Antibody mutations at the helical surface of FliT

The starting design is an antibody Fv modelled against a mostly helical patch of the flagellar protein FliT from Cyanophyceae. Structures here are computed, and every binding verdict comes from a predicted assessment of the interface, not a measurement.

The target: MLTSAQTSQLQHCLELARDITQHQEAIAQFTHLRDAIVQDEAAKTLIDGIWAEVLAARRSAAFWQQLSDVEKDVSERLAQNHVQLQQNYLRLMQEM

The starting design: VH: EVQLVESGGGLVQPGGSLRLSCAASGYTFSDYFDHWVRQAPGKGLEWIGGIIPVRGRTIFSPKFKGRFTISADTSKNTAYLQMNSLRAEDTAVYYCARTKPDMYIPYWGQGTLVTVSS VL: DIQMTQSPSSLSASVGDRVTITCRASSSVSYNVVHWYQQKPGKAPKLLIYSNSILQSGVPSRFSGSRSGTDFTLTISSLQPEDFATYYCQQGNLRATFGQGTKVEIK

Folding the sequences together gives this model.
Amino acid sequence: MLTSAQTSQLQHCLELARDITQHQEAIAQFTHLRDAIVQDEAAKTLIDGIWAEVLAARRSAAFWQQLSDVEKDVSERLAQNHVQLQQNYLRLMQEM
Amino acid sequence: EVQLVESGGGLVQPGGSLRLSCAASGYTFSDYFDHWVRQAPGKGLEWIGGIIPVRGRTIFSPKFKGRFTISADTSKNTAYLQMNSLRAEDTAVYYCARTKPDMYIPYWGQGTLVTVSS
Amino acid sequence: DIQMTQSPSSLSASVGDRVTITCRASSSVSYNVVHWYQQKPGKAPKLLIYSNSILQSGVPSRFSGSRSGTDFTLTISSLQPEDFATYYCQQGNLRATFGQGTKVEIK
């Protein structure tokens, strides 16, 4: 059973994990929590492996978000170019 | 573990073309990102661009867009750098590097030398 | 569009010295972390520190990294003979941007 303090510390670790610039602190805080709960070294190794994958998944999500943001910016730029071409075409048609 | 071997470097005349290959072995995770990085003699590292092979997505440094293209063949676990209209300033050691999308460039090839000279 | 300005460009130091290398990013973004690489002549770069301060497996604890705003620092607490190399910072997971490098030489 986790104490109230340990539950709060876990929530803090999870919040740190969502910010990839805070992953050093996420590791430190999680290690402190792990040591308070687990004594078996094999279990510690397993839990550290899982935590590392949680942090890696958060970094991967950030990478894919950055790619999506770049694709949005490119799409918006292409849409503006299309509007300009349409306006140029309309002016040309009026001039014959 | 992951091993990367670049090939295709050599001497080429200005205005010429060259295709570099980066063959990977070992780890076969499907969502990895392959980078091309170059280093001119006595100079620092310069990122060219990269590709996510299974998605076909390429991302370029603005400096290299147009003259260089990046492609991949997932069945051969190989990435390619096609270089066109080569100039003397493109003389460099060209590295490939591979990472999972989640952070950094942990696996590097040995590099292949490209010399652009008359 | 982020530029990394690395300083100093070179330094001379003795075995046992504390060495500090700084990179400054041209702007601050929420996904902007820095990685540090060591490169010896004729070799590919080797990752030392990722996400500002996390040591890569097998890297000696004399290496450390830190961040203050857009300033990122690599520190070698006690320089060893095998540490004479060129060091690069790199930001970006999508568009990688390298600092120009810092050459650490024997004095």

H: and L: mark the binder's heavy and light chains, each numbered sequentially; unprefixed residues belong to the target. The heavy loops gather around F63 and W64, with H:D102 against R59 and H:R57 forming a salt bridge with E71. On the light side, L:Y31 and L:V33 meet I20, L:I54 lies against H23 and Q24, and L:L94 covers F63, Q66 and L67.

If H:R55M and H:M103L go in, is the complex more or less stable? More stable, by prediction. In CDR-H3, methionine 103 only grazes R59, whereas leucine settles against F63 and Q66, and neighbouring H:D102 gains a salt bridge with R59. Position 55, in CDR-H2, meets W64 either way. Leucine's nonpolar packing may explain the gain, though the mutations arrive together. This mutant becomes the current lead.

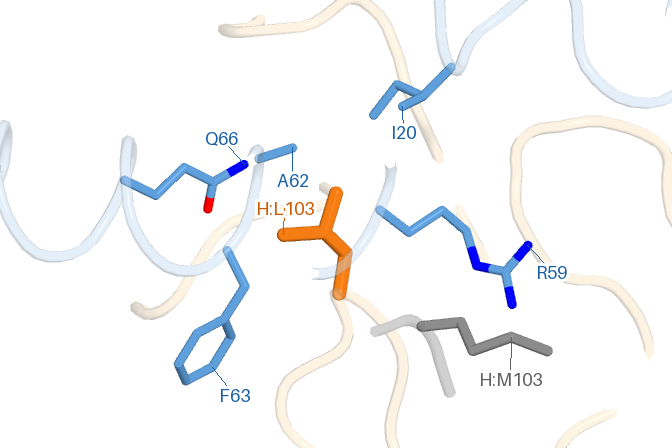
H:M103L near I20, R59, A62, F63 and Q66, with the old side chain gray, the new one orange and target residues blue. Each close-up shows one of several predicted models, with close polar atoms joined by dashes; the discussion ignores those that don't recur across predictions.

Is H:D102S with L:I54F a gain, a loss or neutral? A large predicted loss. Serine gives up the charge that pairs with R59, while phenylalanine puts a bulky ring where CDR-L2 fits against H23 and Q24. Either could hurt, but the mutant has no reliable modelled placement to inspect.

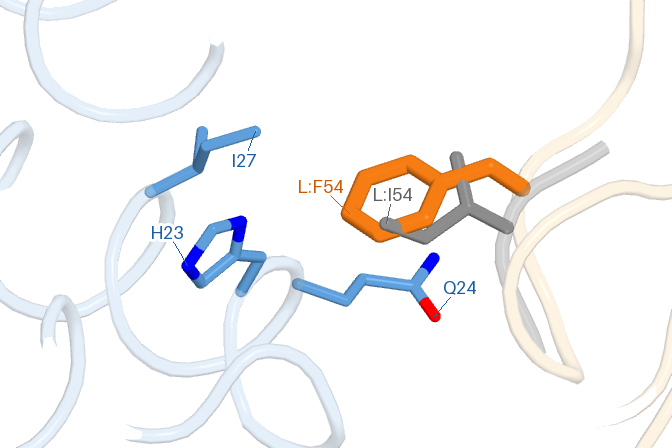
L:I54F beside H23, Q24 and I27.

What's the verdict on H:L103G with L:Q56E? Unfavourable, with weaker predicted binding. Glycine loses leucine's contacts with F63 and Q66. The H:D102 salt bridge and the H:I59 contact with L67 also disappear, although L:N93 reaches F63. Since L:56 has no consistent target contact in either form, the missing leucine is the likelier cause.

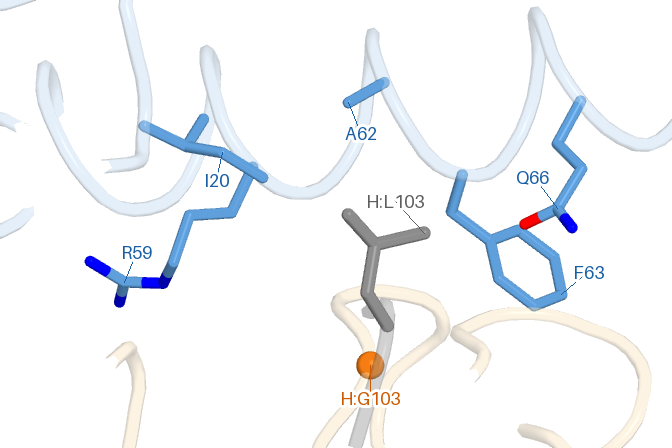
H:L103G near I20, R59, A62, F63 and Q66.

Would L:Y31F and L:L94H make a better binder? Probably not; the prediction is worse. In CDR-L1, the ring keeps I20 and Q66 and trades Q65 for A62, while L:S30 gains a hydrogen bond to Q66. In CDR-L3, histidine retains Q66 and L67 but loses F63, a hydrophobic contact whose absence may be the cost.

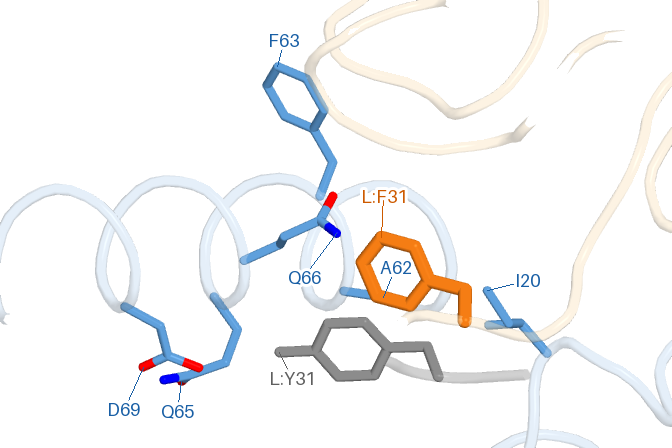
L:Y31F among I20, A62, F63, Q65, Q66 and D69.

Which is predicted to bind more strongly, the current lead or a mutant with H:R57W, H:I59V and L:Y31E? The current lead, by far. Tryptophan cannot reproduce the salt bridge with E71, valine shortens a side chain touching L67, and glutamate puts charge where a ring meets I20. With no trustworthy pose, these remain suspects only.

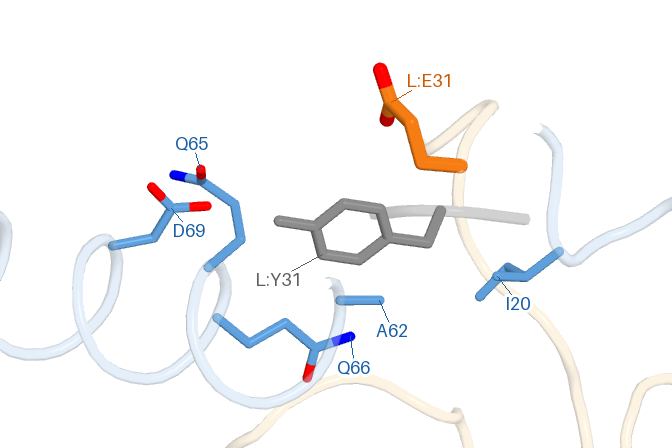
L:Y31E laid onto the earlier design's pose, near I20, A62, Q65, Q66 and D69.

Do L:G92D and L:L94N stabilise or destabilise the complex? They are predicted to destabilise it greatly. Both original residues make backbone hydrogen bonds with Q66, and the leucine also covers F63 and L67. Aspartate might crowd the loop and asparagine might suit that oily surface poorly, but the mutant cannot be placed with confidence.

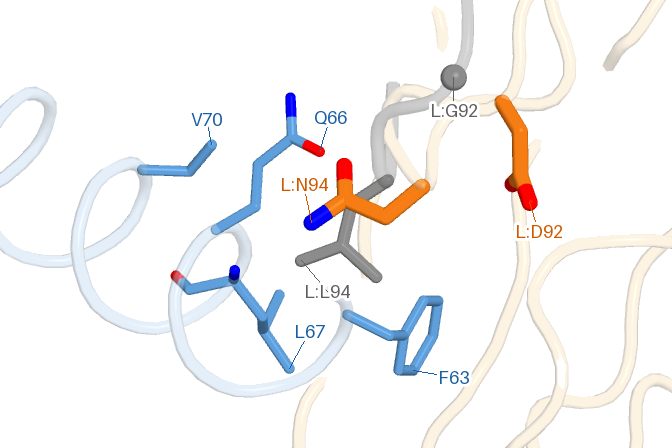
L:L94N and L:G92D beside F63, Q66, L67 and V70.

How should we label H:M55R with L:Y31S? A predicted gain. The restored arginine rests on W64, as methionine does. Serine surrenders tyrosine's packing with I20, Q65 and Q66 and merely brushes I20 and T21. The contacts don't explain the improvement, though evidently a ring at L:31 is dispensable. Both mutations enter the current lead.

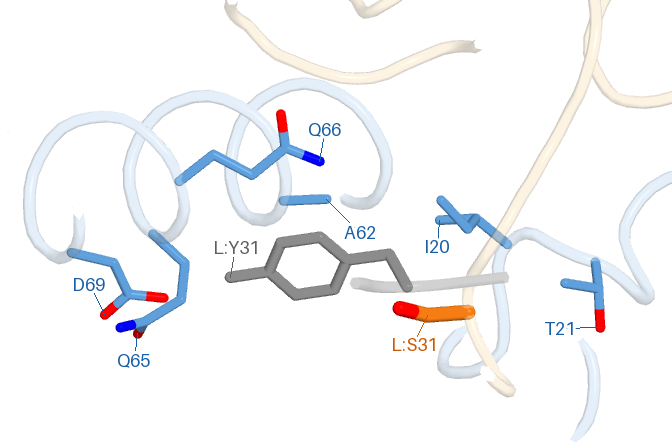
L:Y31S near I20, T21, A62, Q65, Q66 and D69.

What do we make of H:P101V with H:L103W? Unfavourable: modelled binding weakens. Valine keeps F63 and W64 but loses proline's backbone hydrogen bond with S60. Tryptophan spreads beyond F63 to I20, A62 and Q66, while L:Y50 leaves R59. The wider contact may come at the expense of CDR-H3's shape.

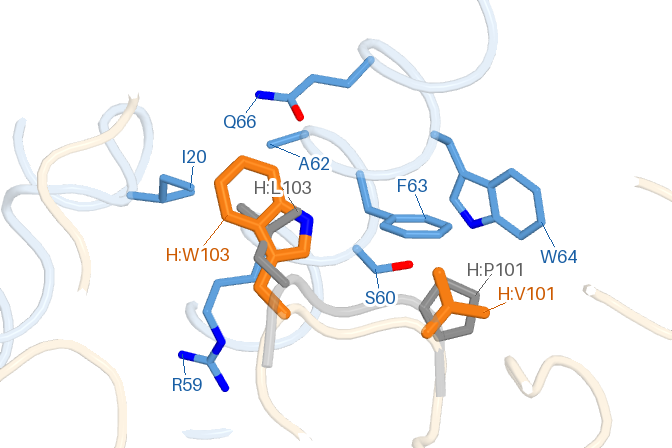
H:L103W and H:P101V with I20, R59, S60, A62, F63, W64 and Q66.

Would H:I52V and L:V33L improve the binder? Probably, yes, according to the prediction. Valine keeps W64 but lets go of L67, and leucine meets I20 and T21 like its predecessor. The H:P101 bond with S60 and the L:Y50 contact with R59 drop out. A subtler hydrophobic fit is possible, but the contacts show no clear cause. This mutant becomes the current lead.

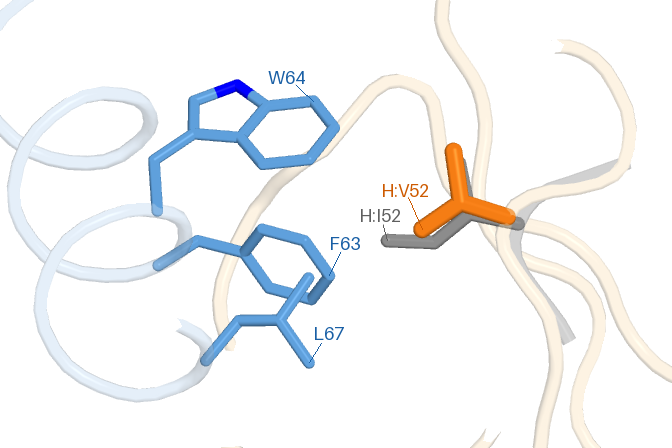
H:I52V beside F63, W64 and L67.

Rank H:F33Y, H:T99Q and L:N32L together against the current lead: which binds more strongly? The mutant appears stronger in the prediction. Tyrosine keeps CDR-H1 against F63, glutamine newly grazes that ring, and L:32 loses its faint touch on T21. Meanwhile H:V52 and H:R55 reach L67, and H:R55 takes over the E71 salt bridge from H:R57. That resettling of CDR-H2 may be the benefit, though no single mutation can claim it. All three carry forward.

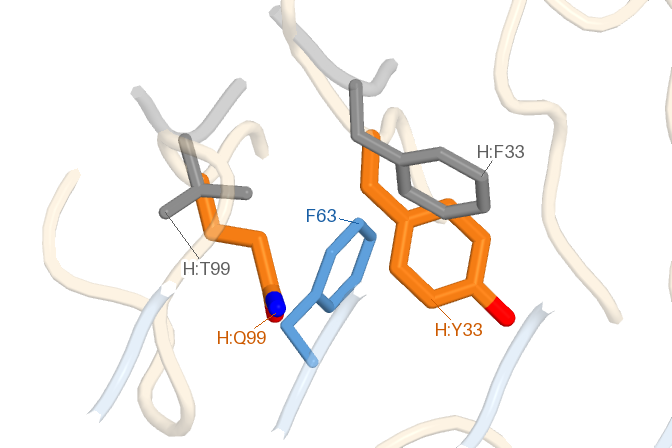
H:F33Y and H:T99Q with F63.

With H:P101N and L:I54S, is the complex more or less stable? Far less stable, as computed. In the current lead, proline covers F63 and W64 and again bonds with S60; asparagine only skims A56 and S60. Serine trades isoleucine's packing on H23, Q24 and I27 for a light touch on Q24. L:L94 gains V70, but apparently cannot offset two nonpolar contact points turning polar.

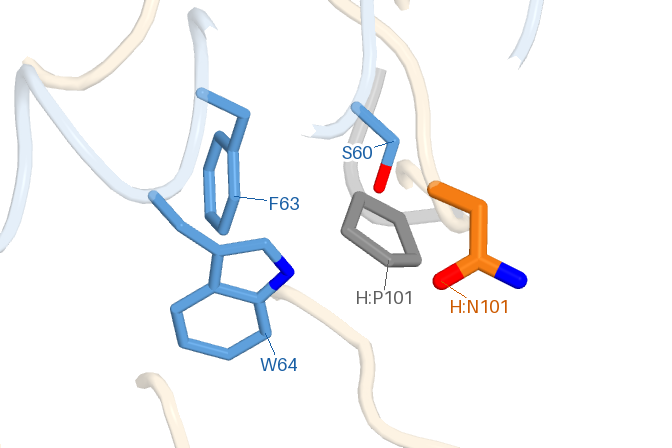
H:P101N near S60, F63 and W64.

Gain, loss or neutral for H:V52M with H:L103W? A large predicted loss. Methionine keeps L67 but exchanges W64 for F63, and H:R57 loses L67. Tryptophan retains leucine's partners, I20, R59, A62 and F63, and adds a hydrogen bond to the R59 backbone, while L:N93 gains F63. Both mutants carrying this tryptophan fall behind, which suggests excess bulk, although neither tests it alone.

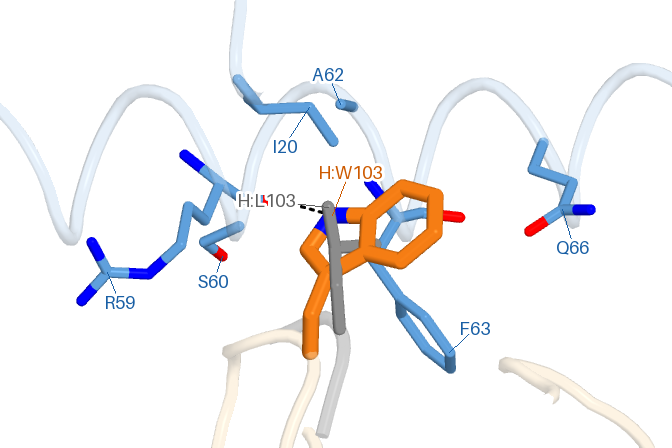
H:L103W among I20, R59, S60, A62, F63 and Q66.

What's the verdict on H:K100L with L:S30K? Neutral: predicted binding is about unchanged. H:100 makes no lasting target contact as either residue, and L:30 only brushes T21 before and after. These side chains probably contribute little to the interface, and the current lead stays.

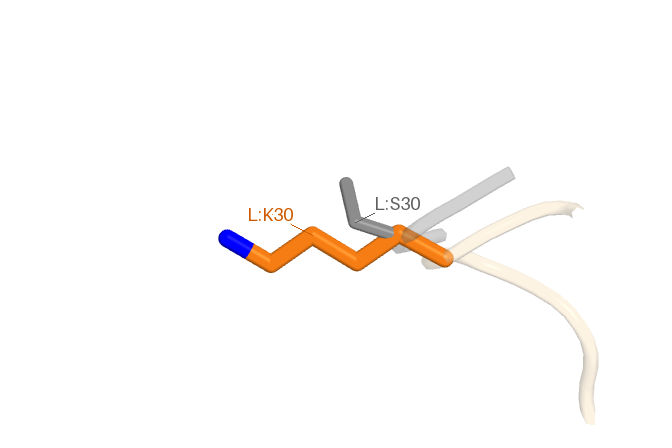
L:S30K, with no target residue close enough to be drawn.

Would H:F29S, H:Y33M and L:S30K make the binder better? Probably not; the prediction looks much the same. H:29 stays off the target and L:30 still just grazes T21. Methionine takes tyrosine's place against F63, and H:Q99 closes in on that ring. A flexible hydrophobic side chain seems able to stand in for the aromatic one, but the mutations are not kept.

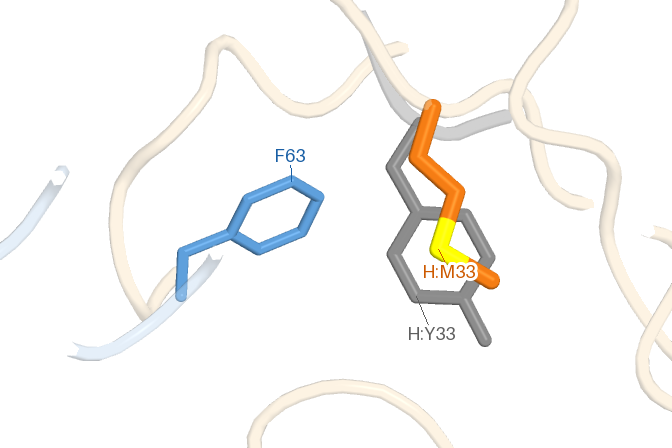
H:Y33M beside F63.

Which ranks higher for predicted binding, H:P101L with L:L94S or the current lead? The current lead, by a wide margin. Leucine removes proline's backbone constraint beside S60, F63 and W64, and serine removes the hydrophobic cover over F63 and L67. Disturbing F63 from both chains is a plausible cause, but no dependable pose emerges.

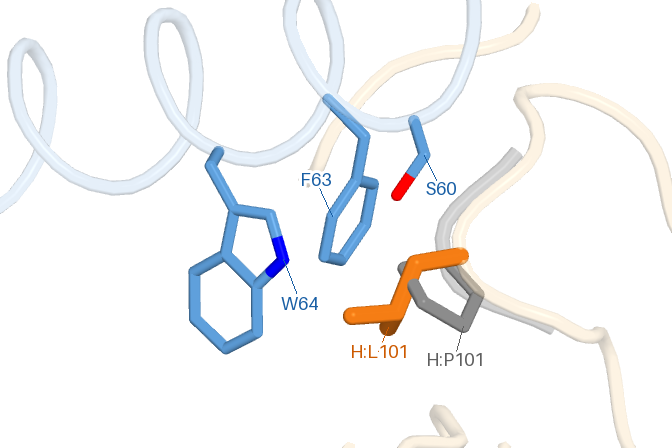
H:P101L near S60, F63 and W64.

Do H:Y33N and L:Y50M raise or lower stability? The modelled complex is much less stable, and its arrangement is uncertain. The framework tyrosine L:Y50 has only a marginal contact with R59, whereas H:Y33 lies against F63. Asparagine may be too small and polar for a job that phenylalanine, tyrosine and methionine can do, though the framework mutation could also matter.

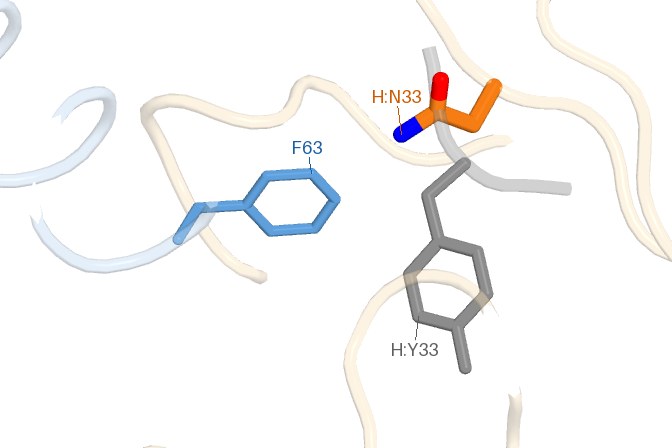
H:Y33N beside F63.

How do we label H:R55K with H:P101F? A predicted loss. Lysine keeps W64 but loses L67 and the E71 salt bridge, despite its positive charge. Phenylalanine gives up proline's hold on F63 and W64 and its bond with S60, only skimming A56 and S60. H:L103 also loses I20, while L:L94 gains V70. Charge and hydrophobicity seem insufficient without the matching shape.

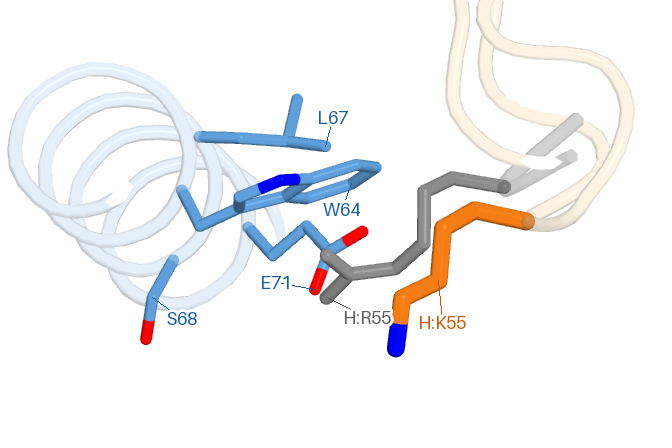
H:R55K near W64, L67, S68 and E71.

The best design overall is the current lead, which differs from the start by H:F33Y, H:I52V, H:T99Q, H:M103L, L:Y31S, L:N32L and L:V33L. Its predicted binding is far better than the starting design's, with moderate confidence in the modelled interface.

Its sequence: VH: EVQLVESGGGLVQPGGSLRLSCAASGYTFSDYYDHWVRQAPGKGLEWIGGIVPVRGRTIFSPKFKGRFTISADTSKNTAYLQMNSLRAEDTAVYYCARQKPDLYIPYWGQGTLVTVSS VL: DIQMTQSPSSLSASVGDRVTITCRASSSVSSLLVHWYQQKPGKAPKLLIYSNSILQSGVPSRFSGSRSGTDFTLTISSLQPEDFATYYCQQGNLRATFGQGTKVEIK

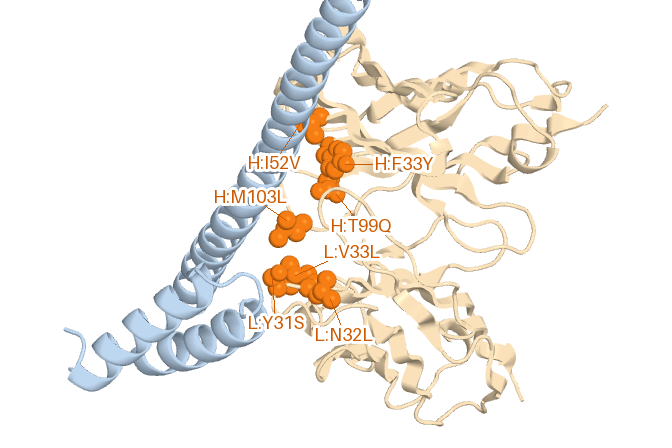
The whole final complex, with the target pale blue, the binder pale orange and side chains that differ from the start as orange spheres.

So what does this target want? The predictions favor close nonpolar packing around F63, W64 and L67: proline at H:101, leucine at H:103 and L:94, valine at H:52, and an aromatic ring or methionine at H:33. Beside that core, they favor H:D102 paired with R59 and H:R55 paired with E71. Toward the other edge, L:L33 covers I20 and T21 and L:I54 meets H23, Q24 and I27, while a small serine suffices at L:31.

Because mutations come in groups, the warnings are inferences. The predictions argue against replacing H:P101, putting glycine or tryptophan at H:103, removing the charge at H:102, or placing polar side chains at H:33, L:54 or L:94. They favor side chains that fit this surface over ones that simply touch more of it.